# Tuning a minibinder against a Polaromonas tetratricopeptide repeat protein

The target is a tetratricopeptide repeat-containing protein from Polaromonas sp. YR568, or possibly one domain of it.

Target sequence: MAPGDFYMLGSLQAEMKKIEPAIHSLEHEIQLSLTLSESYYLCSSAIILASLLIEAGDIPEAKKILKLVDPGEGGFIPHVGYKTKVELLARVEEKLKK

Starting binder: MSRQEELLRELIRRGLSLEDALLEAAERVGDDSEELEELVLAFLRLAREMRRAGRGAREAYDFRKLAHRASHRFIRVVRRARRRRR

Every structure and change in binding described here is computed, not measured.

## Round 1: F43L and S71V

F43, on binder helix 3, rests against target M8, while S71, on helix 4, grazes target Y7 and M8. Swapping both is expected to reduce affinity, so the starting design remains the incumbent. The variant has no reliably modelled pose, leaving no contacts to explain the loss.

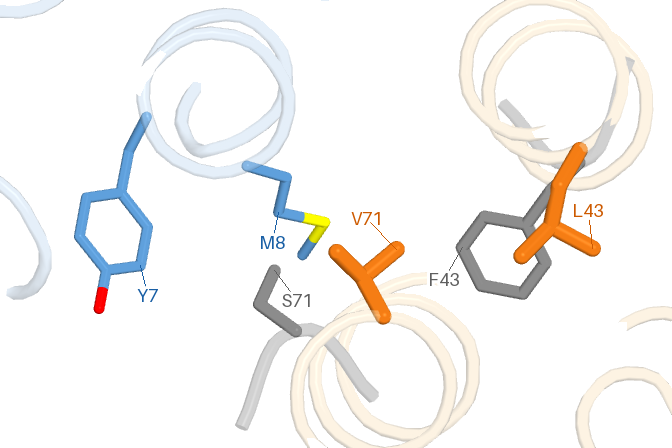
F43L and S71V near target Y7 and M8, with old side chains gray, new ones orange and target residues blue. Here and below, any dashes link polar atoms that lie close in one sampled model; the description keeps to bonds found in a majority of the models.

## Round 2: A67V

A67 on binder helix 4 just reaches target M8 and Y41. With valine there, computed binding goes up sharply, and this design becomes the incumbent. V67 lightly touches both, plus target G4, and binder R64 settles against target E38. The branched side chain probably fills spare room, though the contact changes are modest for such a gain.

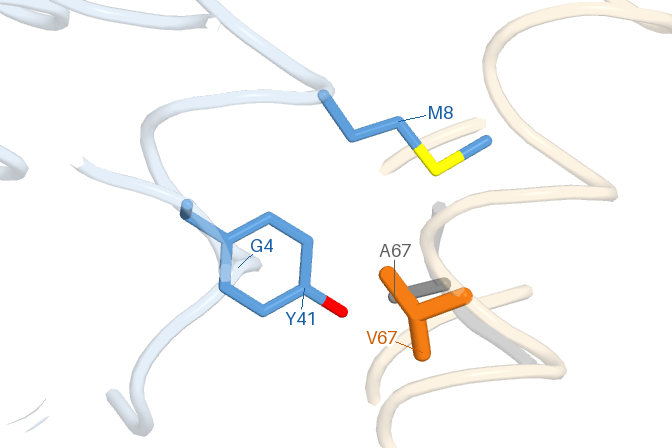
A67V beside target G4, M8 and Y41.

## Round 3: R48Q and S71L

R48 on binder helix 3 forms a salt bridge with target D5, and binder S71 now lies against target Y7 and M8. The variant is predicted to bind much more weakly. Q48 loses the bridge and only skims target A2, L71 keeps M8 alone, and binder L36 and E37 lose packing on target L12. The missing charge, leucine's bulk or both could be responsible.

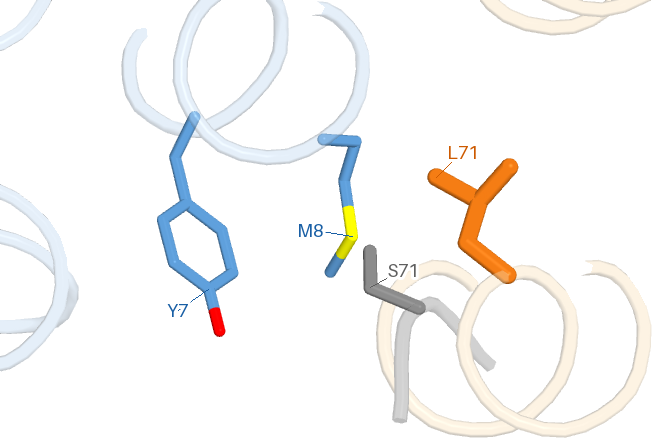
S71L with target Y7 and M8.

## Round 4: L44R and K65N

L44 on binder helix 3 contacts target D5 and M8, while K65 on helix 4 brushes target Y40. Computed binding hardly moves, and the incumbent stays. R44 pairs with D5 and hydrogen-bonds to the target P3 backbone, and N65 hydrogen-bonds to Y40. Losses elsewhere, including binder R64's backbone hydrogen bond to target Y41, may cancel these gains.

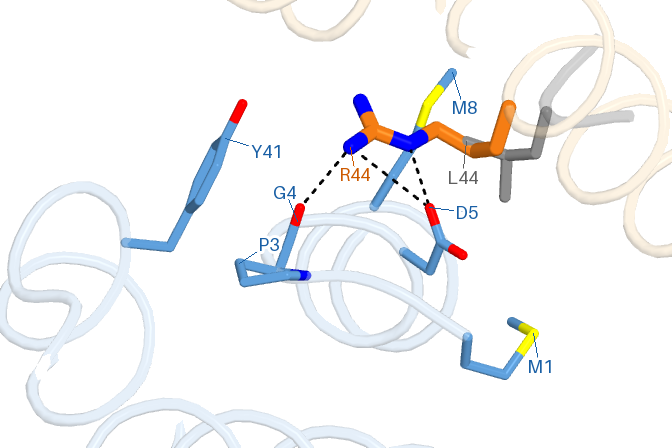
L44R among target M1, P3, G4, D5, M8 and Y41.

## Round 5: H72M and R79V

On binder helix 4, H72 hydrogen-bonds to target Y7 and leans on target F76, while R79 makes a salt bridge with target E15. The model rates this variant less likely to bind. M72 only grazes Y7, and V79 touches E15 without pairing with its charge. Binder R82 picks up a bridge to E15, apparently too little compensation.

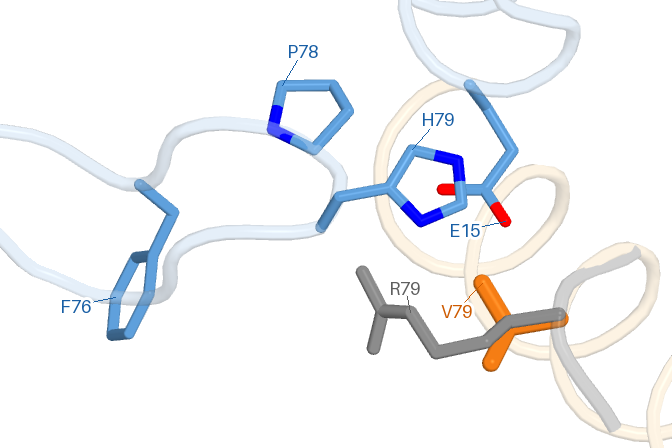
R79V near target E15, F76, P78 and H79.

## Round 6: E37N and R51K

Both sit on binder helix 3, where E37 lies along target L9 and L12 and R51 has no lasting target contact. Computed binding goes down steeply. N37 scarcely reaches target L9, L12 and Q13, and K51 remains uninvolved. Shortening residue 37 is the likelier cause, although it is not tested alone.

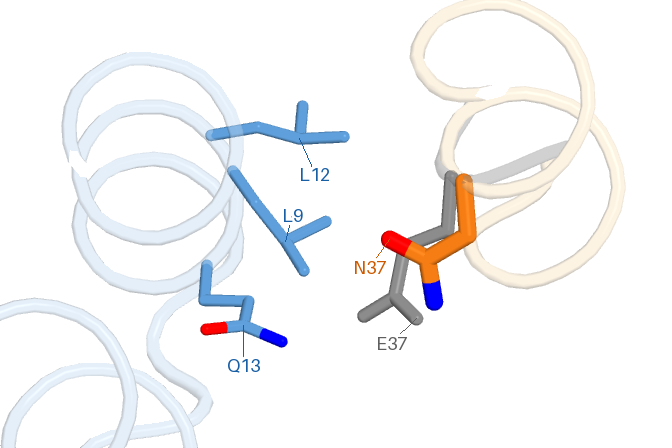
E37N facing target L9, L12 and Q13.

## Round 7: D31N and E37D

D31, in a binder loop, skims target M16, and binder E37 again starts against target L9 and L12. These swaps are expected to reduce affinity greatly. N31 behaves as before, while D37 trades the leucine contacts for a salt bridge with target K18. Since aspartate keeps the charge, glutamate's extra length seems to be what matters.

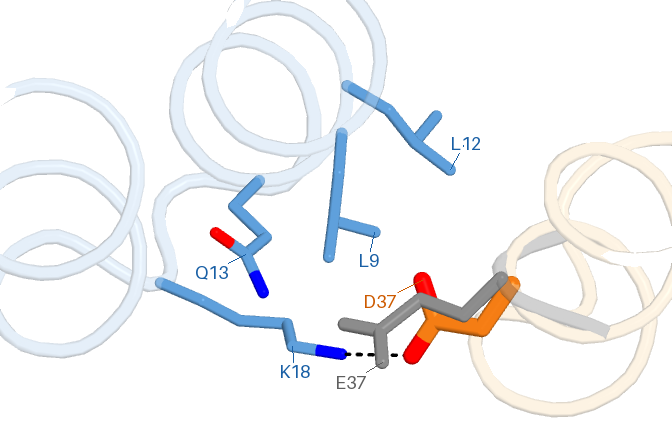
E37D with target L9, L12, Q13 and K18.

## Round 8: K65E

Binder K65 has only a glancing contact with target Y40. Reversing its charge leaves predicted affinity about the same, and the swap is not kept. E65 touches Y40 just as lightly, which suggests a tolerant position at the rim of the interface.

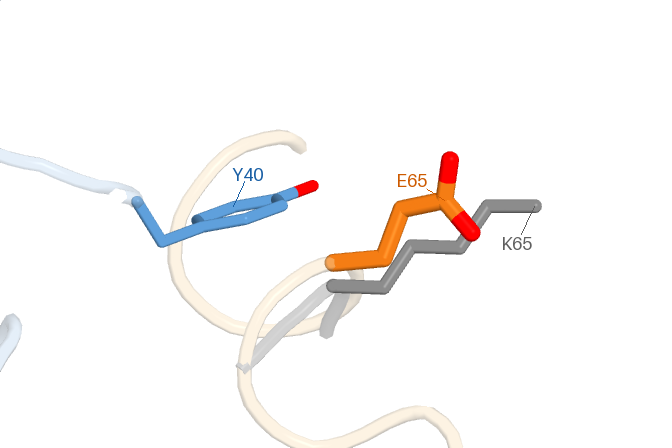
K65E next to target Y40.

## Round 9: L44F and H68D

Binder L44 meets target D5 and M8, and H68 on helix 4 nestles among target Y7, Y40 and Y41. By the model, the variant is far less likely to bind. No dependable pose emerges. Burying a carboxylate among tyrosines is plausibly costly, but the larger phenylalanine may also contribute.

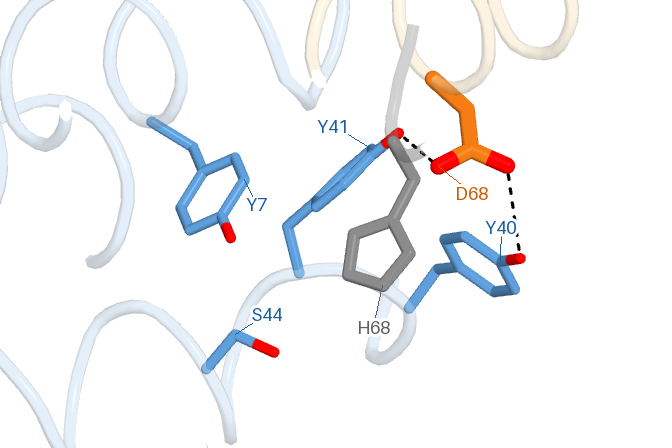
H68D amid target Y7, Y40, Y41 and S44.

## Round 10: L44W and R64V

Binder L44 covers target D5 and M8, while R64 on helix 4 bridges to target E38 and lies across target Y40 and Y41. Computed binding goes down. W44 adds contacts with target G4 and Y41. V64 keeps the tyrosines but loses the bridge and the backbone hydrogen bond to Y41, and binder S71 and H72 lose contacts with target Y7. Tryptophan's bulk or valine's weaker helix preference may unsettle helix 4.

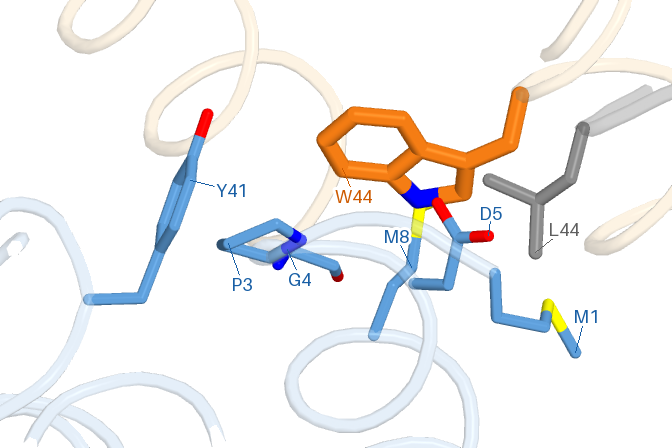
L44W surrounded by target M1, P3, G4, D5, M8 and Y41.

## Round 11: R64N and S71T

Binder R64 spans target E38, Y40 and Y41, and binder S71 sits against target Y7 and M8. This design is predicted to bind more tightly and takes over as the incumbent. N64 gives up E38 but retains both tyrosines and the backbone hydrogen bond, so that salt bridge looks dispensable. T71 keeps serine's partners, and binder V78 gains target E15. Threonine's extra methyl may improve the fit, but neither swap can be credited alone.

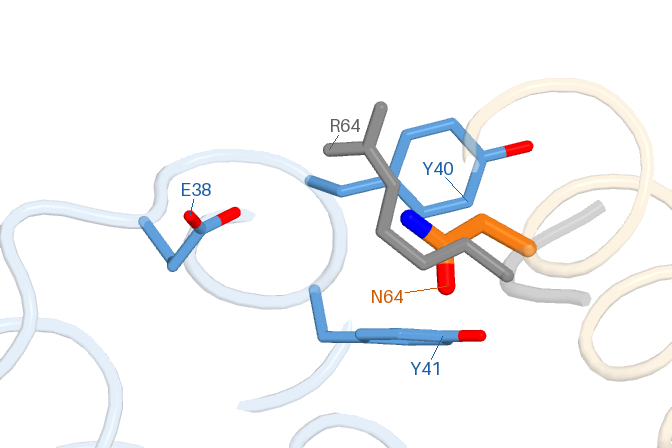
R64N alongside target E38, Y40 and Y41.

## Round 12: I75V

I75 on binder helix 4 contacts target S11, L12 and E15. Trimming it to valine leaves computed binding essentially level, so isoleucine stays. V75 loses L12, and binder R82 loses a hydrogen bond to the E15 backbone. Neither interaction appears essential.

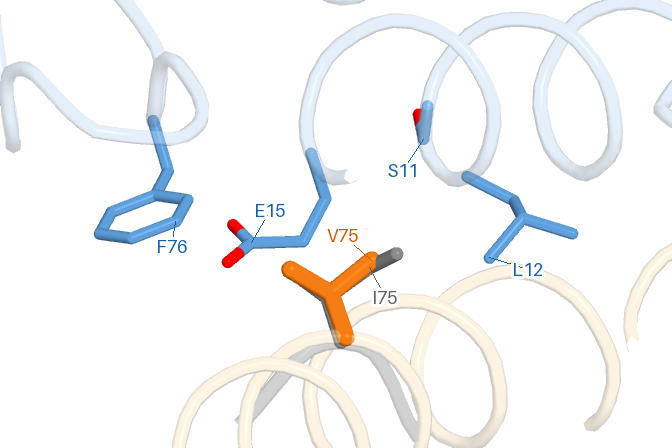
I75V near target S11, L12, E15 and F76.

## Round 13: F63L and F74L

On binder helix 4, F63 makes no consistent target contact, and F74 presses on target M8 and L12. The pair is expected to enhance affinity, and both swaps join the incumbent. L63 brushes target Y41, L74 now only grazes M8 and L12, and binder E37 and I75 lose packing on L12. The contacts do not explain the gain; perhaps smaller side chains let the helices settle better.

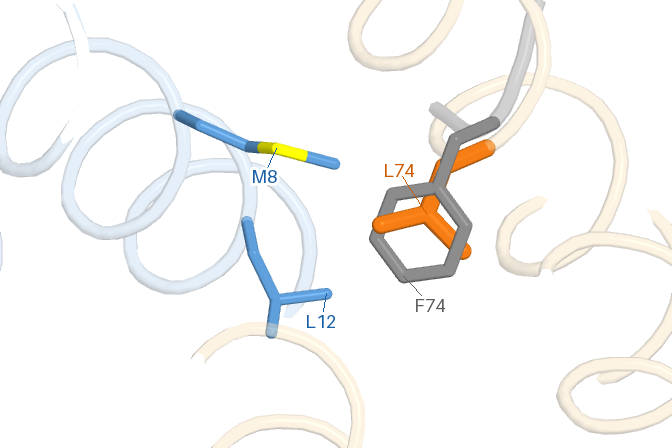
F74L opposite target M8 and L12.

## Round 14: A70L

A70 on binder helix 4 is just within reach of target M8. With leucine, the design is predicted to bind far more weakly. L70 makes fuller contact with M8, but binder L36 loses target L12, and binder N64 loses a hydrogen bond to target Y41. The added bulk may wedge the surfaces apart.

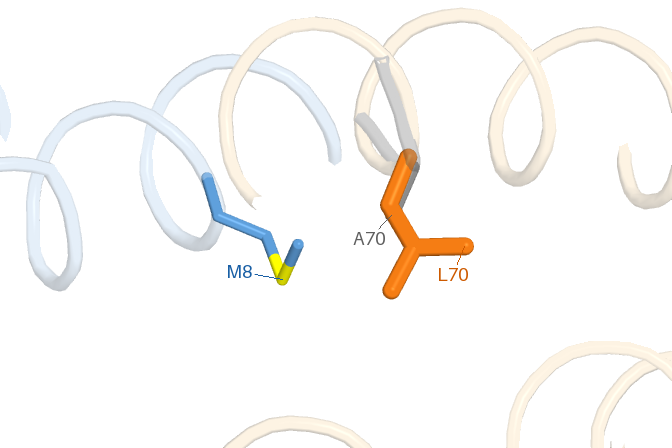
A70L beside target M8.

## Round 15: R45K and R86Q

Neither R45 on binder helix 3 nor R86 at the binder's tail holds on to the target. Predicted affinity is roughly unchanged, and the incumbent stands. Binder R82 gains a hydrogen bond to target H79, but the new residues stay out of the interface, probably explaining the lack of effect.

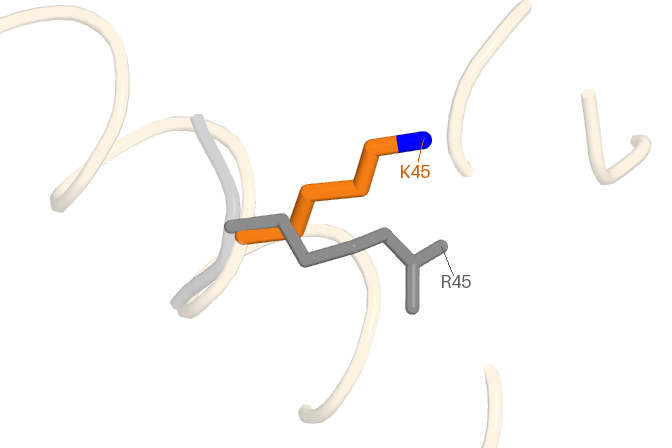
R45K, with no target residue near enough to draw.

## Round 16: L44Q and N64D

Binder L44 rests on target D5 and M8, while binder N64 touches target Y40 and hydrogen-bonds to target Y41. Computed binding goes down. Q44 hydrogen-bonds to the D5 backbone but leaves M8, and D64 keeps its backbone hydrogen bond to Y41 while losing the side-chain one. Either loss could matter, as could placing a negative charge near target E38.

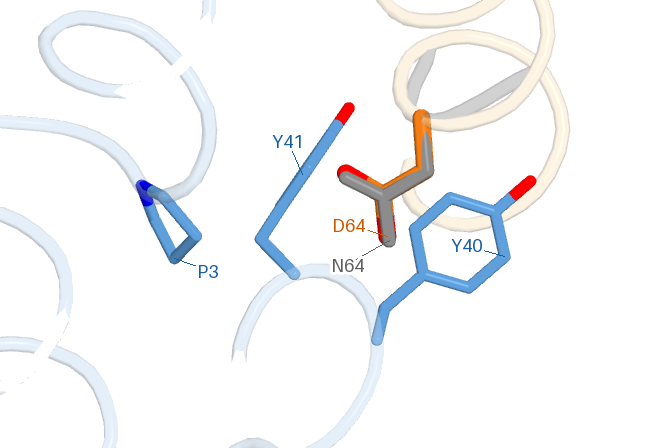
N64D with target P3, Y40 and Y41.

## Round 17: H72M and I75R

Binder H72 engages target Y7 and F76, and binder I75 lies against target S11 and E15. The model finds this variant about as likely to bind, so neither swap is kept. M72 retains F76 but loses the Y7 hydrogen bond. R75 bridges to E15, touches target P78 and hydrogen-bonds to the F76 backbone, possibly offsetting that loss.

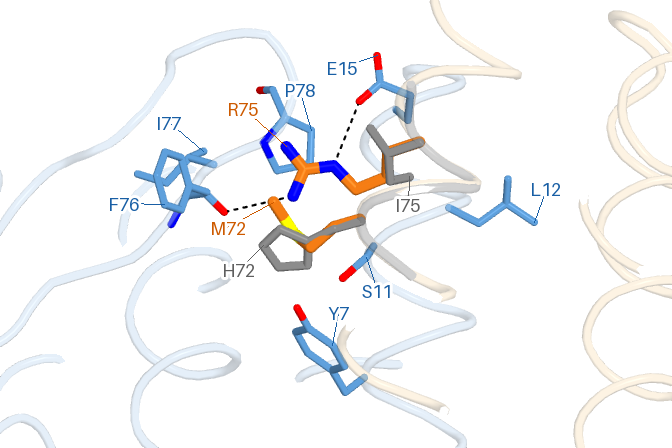
I75R and H72M among target Y7, S11, L12, E15, F76, I77 and P78.

## What this target wants from a binder

The best design carries F63L, R64N, A67V, S71T and F74L. It is predicted to bind far more tightly than the start, with a confidently modelled interface.

Final binder: MSRQEELLRELIRRGLSLEDALLEAAERVGDDSEELEELVLAFLRLAREMRRAGRGAREAYDLNKLVHRATHRLIRVVRRARRRRR

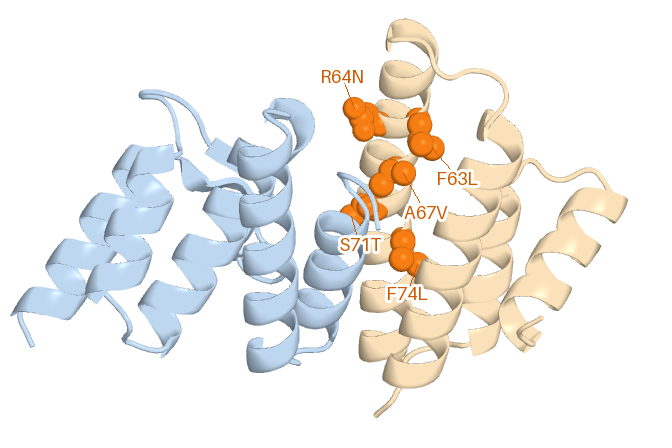
The final complex, with the target pale blue, the binder pale orange and side chains changed from the start as orange spheres.

The predictions favor a close, mostly nonpolar fit around target M8, supplied by binder V40, F43, L44, V67 and T71. Valine at 67 is the only gain isolated by a single swap. Threonine at 71 and leucines at 63 and 74 are favored as parts of pairs. Nearby, binder L36 and V78 cover target L12.

Against target Y7, Y40 and Y41, the favored binder residues are a neutral, hydrogen-bonding asparagine at 64 and histidines at 68 and 72. The predictions also support keeping glutamate's length at binder 37, and binder R48 and R79 opposite target D5 and E15, though all of this evidence comes from paired swaps. Binder positions 45, 65, 75 and 86 tolerate the changes tried.

On the binder, the model argues against bulk at 70 and, less certainly, leucine at 71, a shorter residue at 37, or aspartate at 64 or 68. Extra contacts alone are a poor guide here, since a larger side chain can gain them locally while other parts of the interface lose theirs.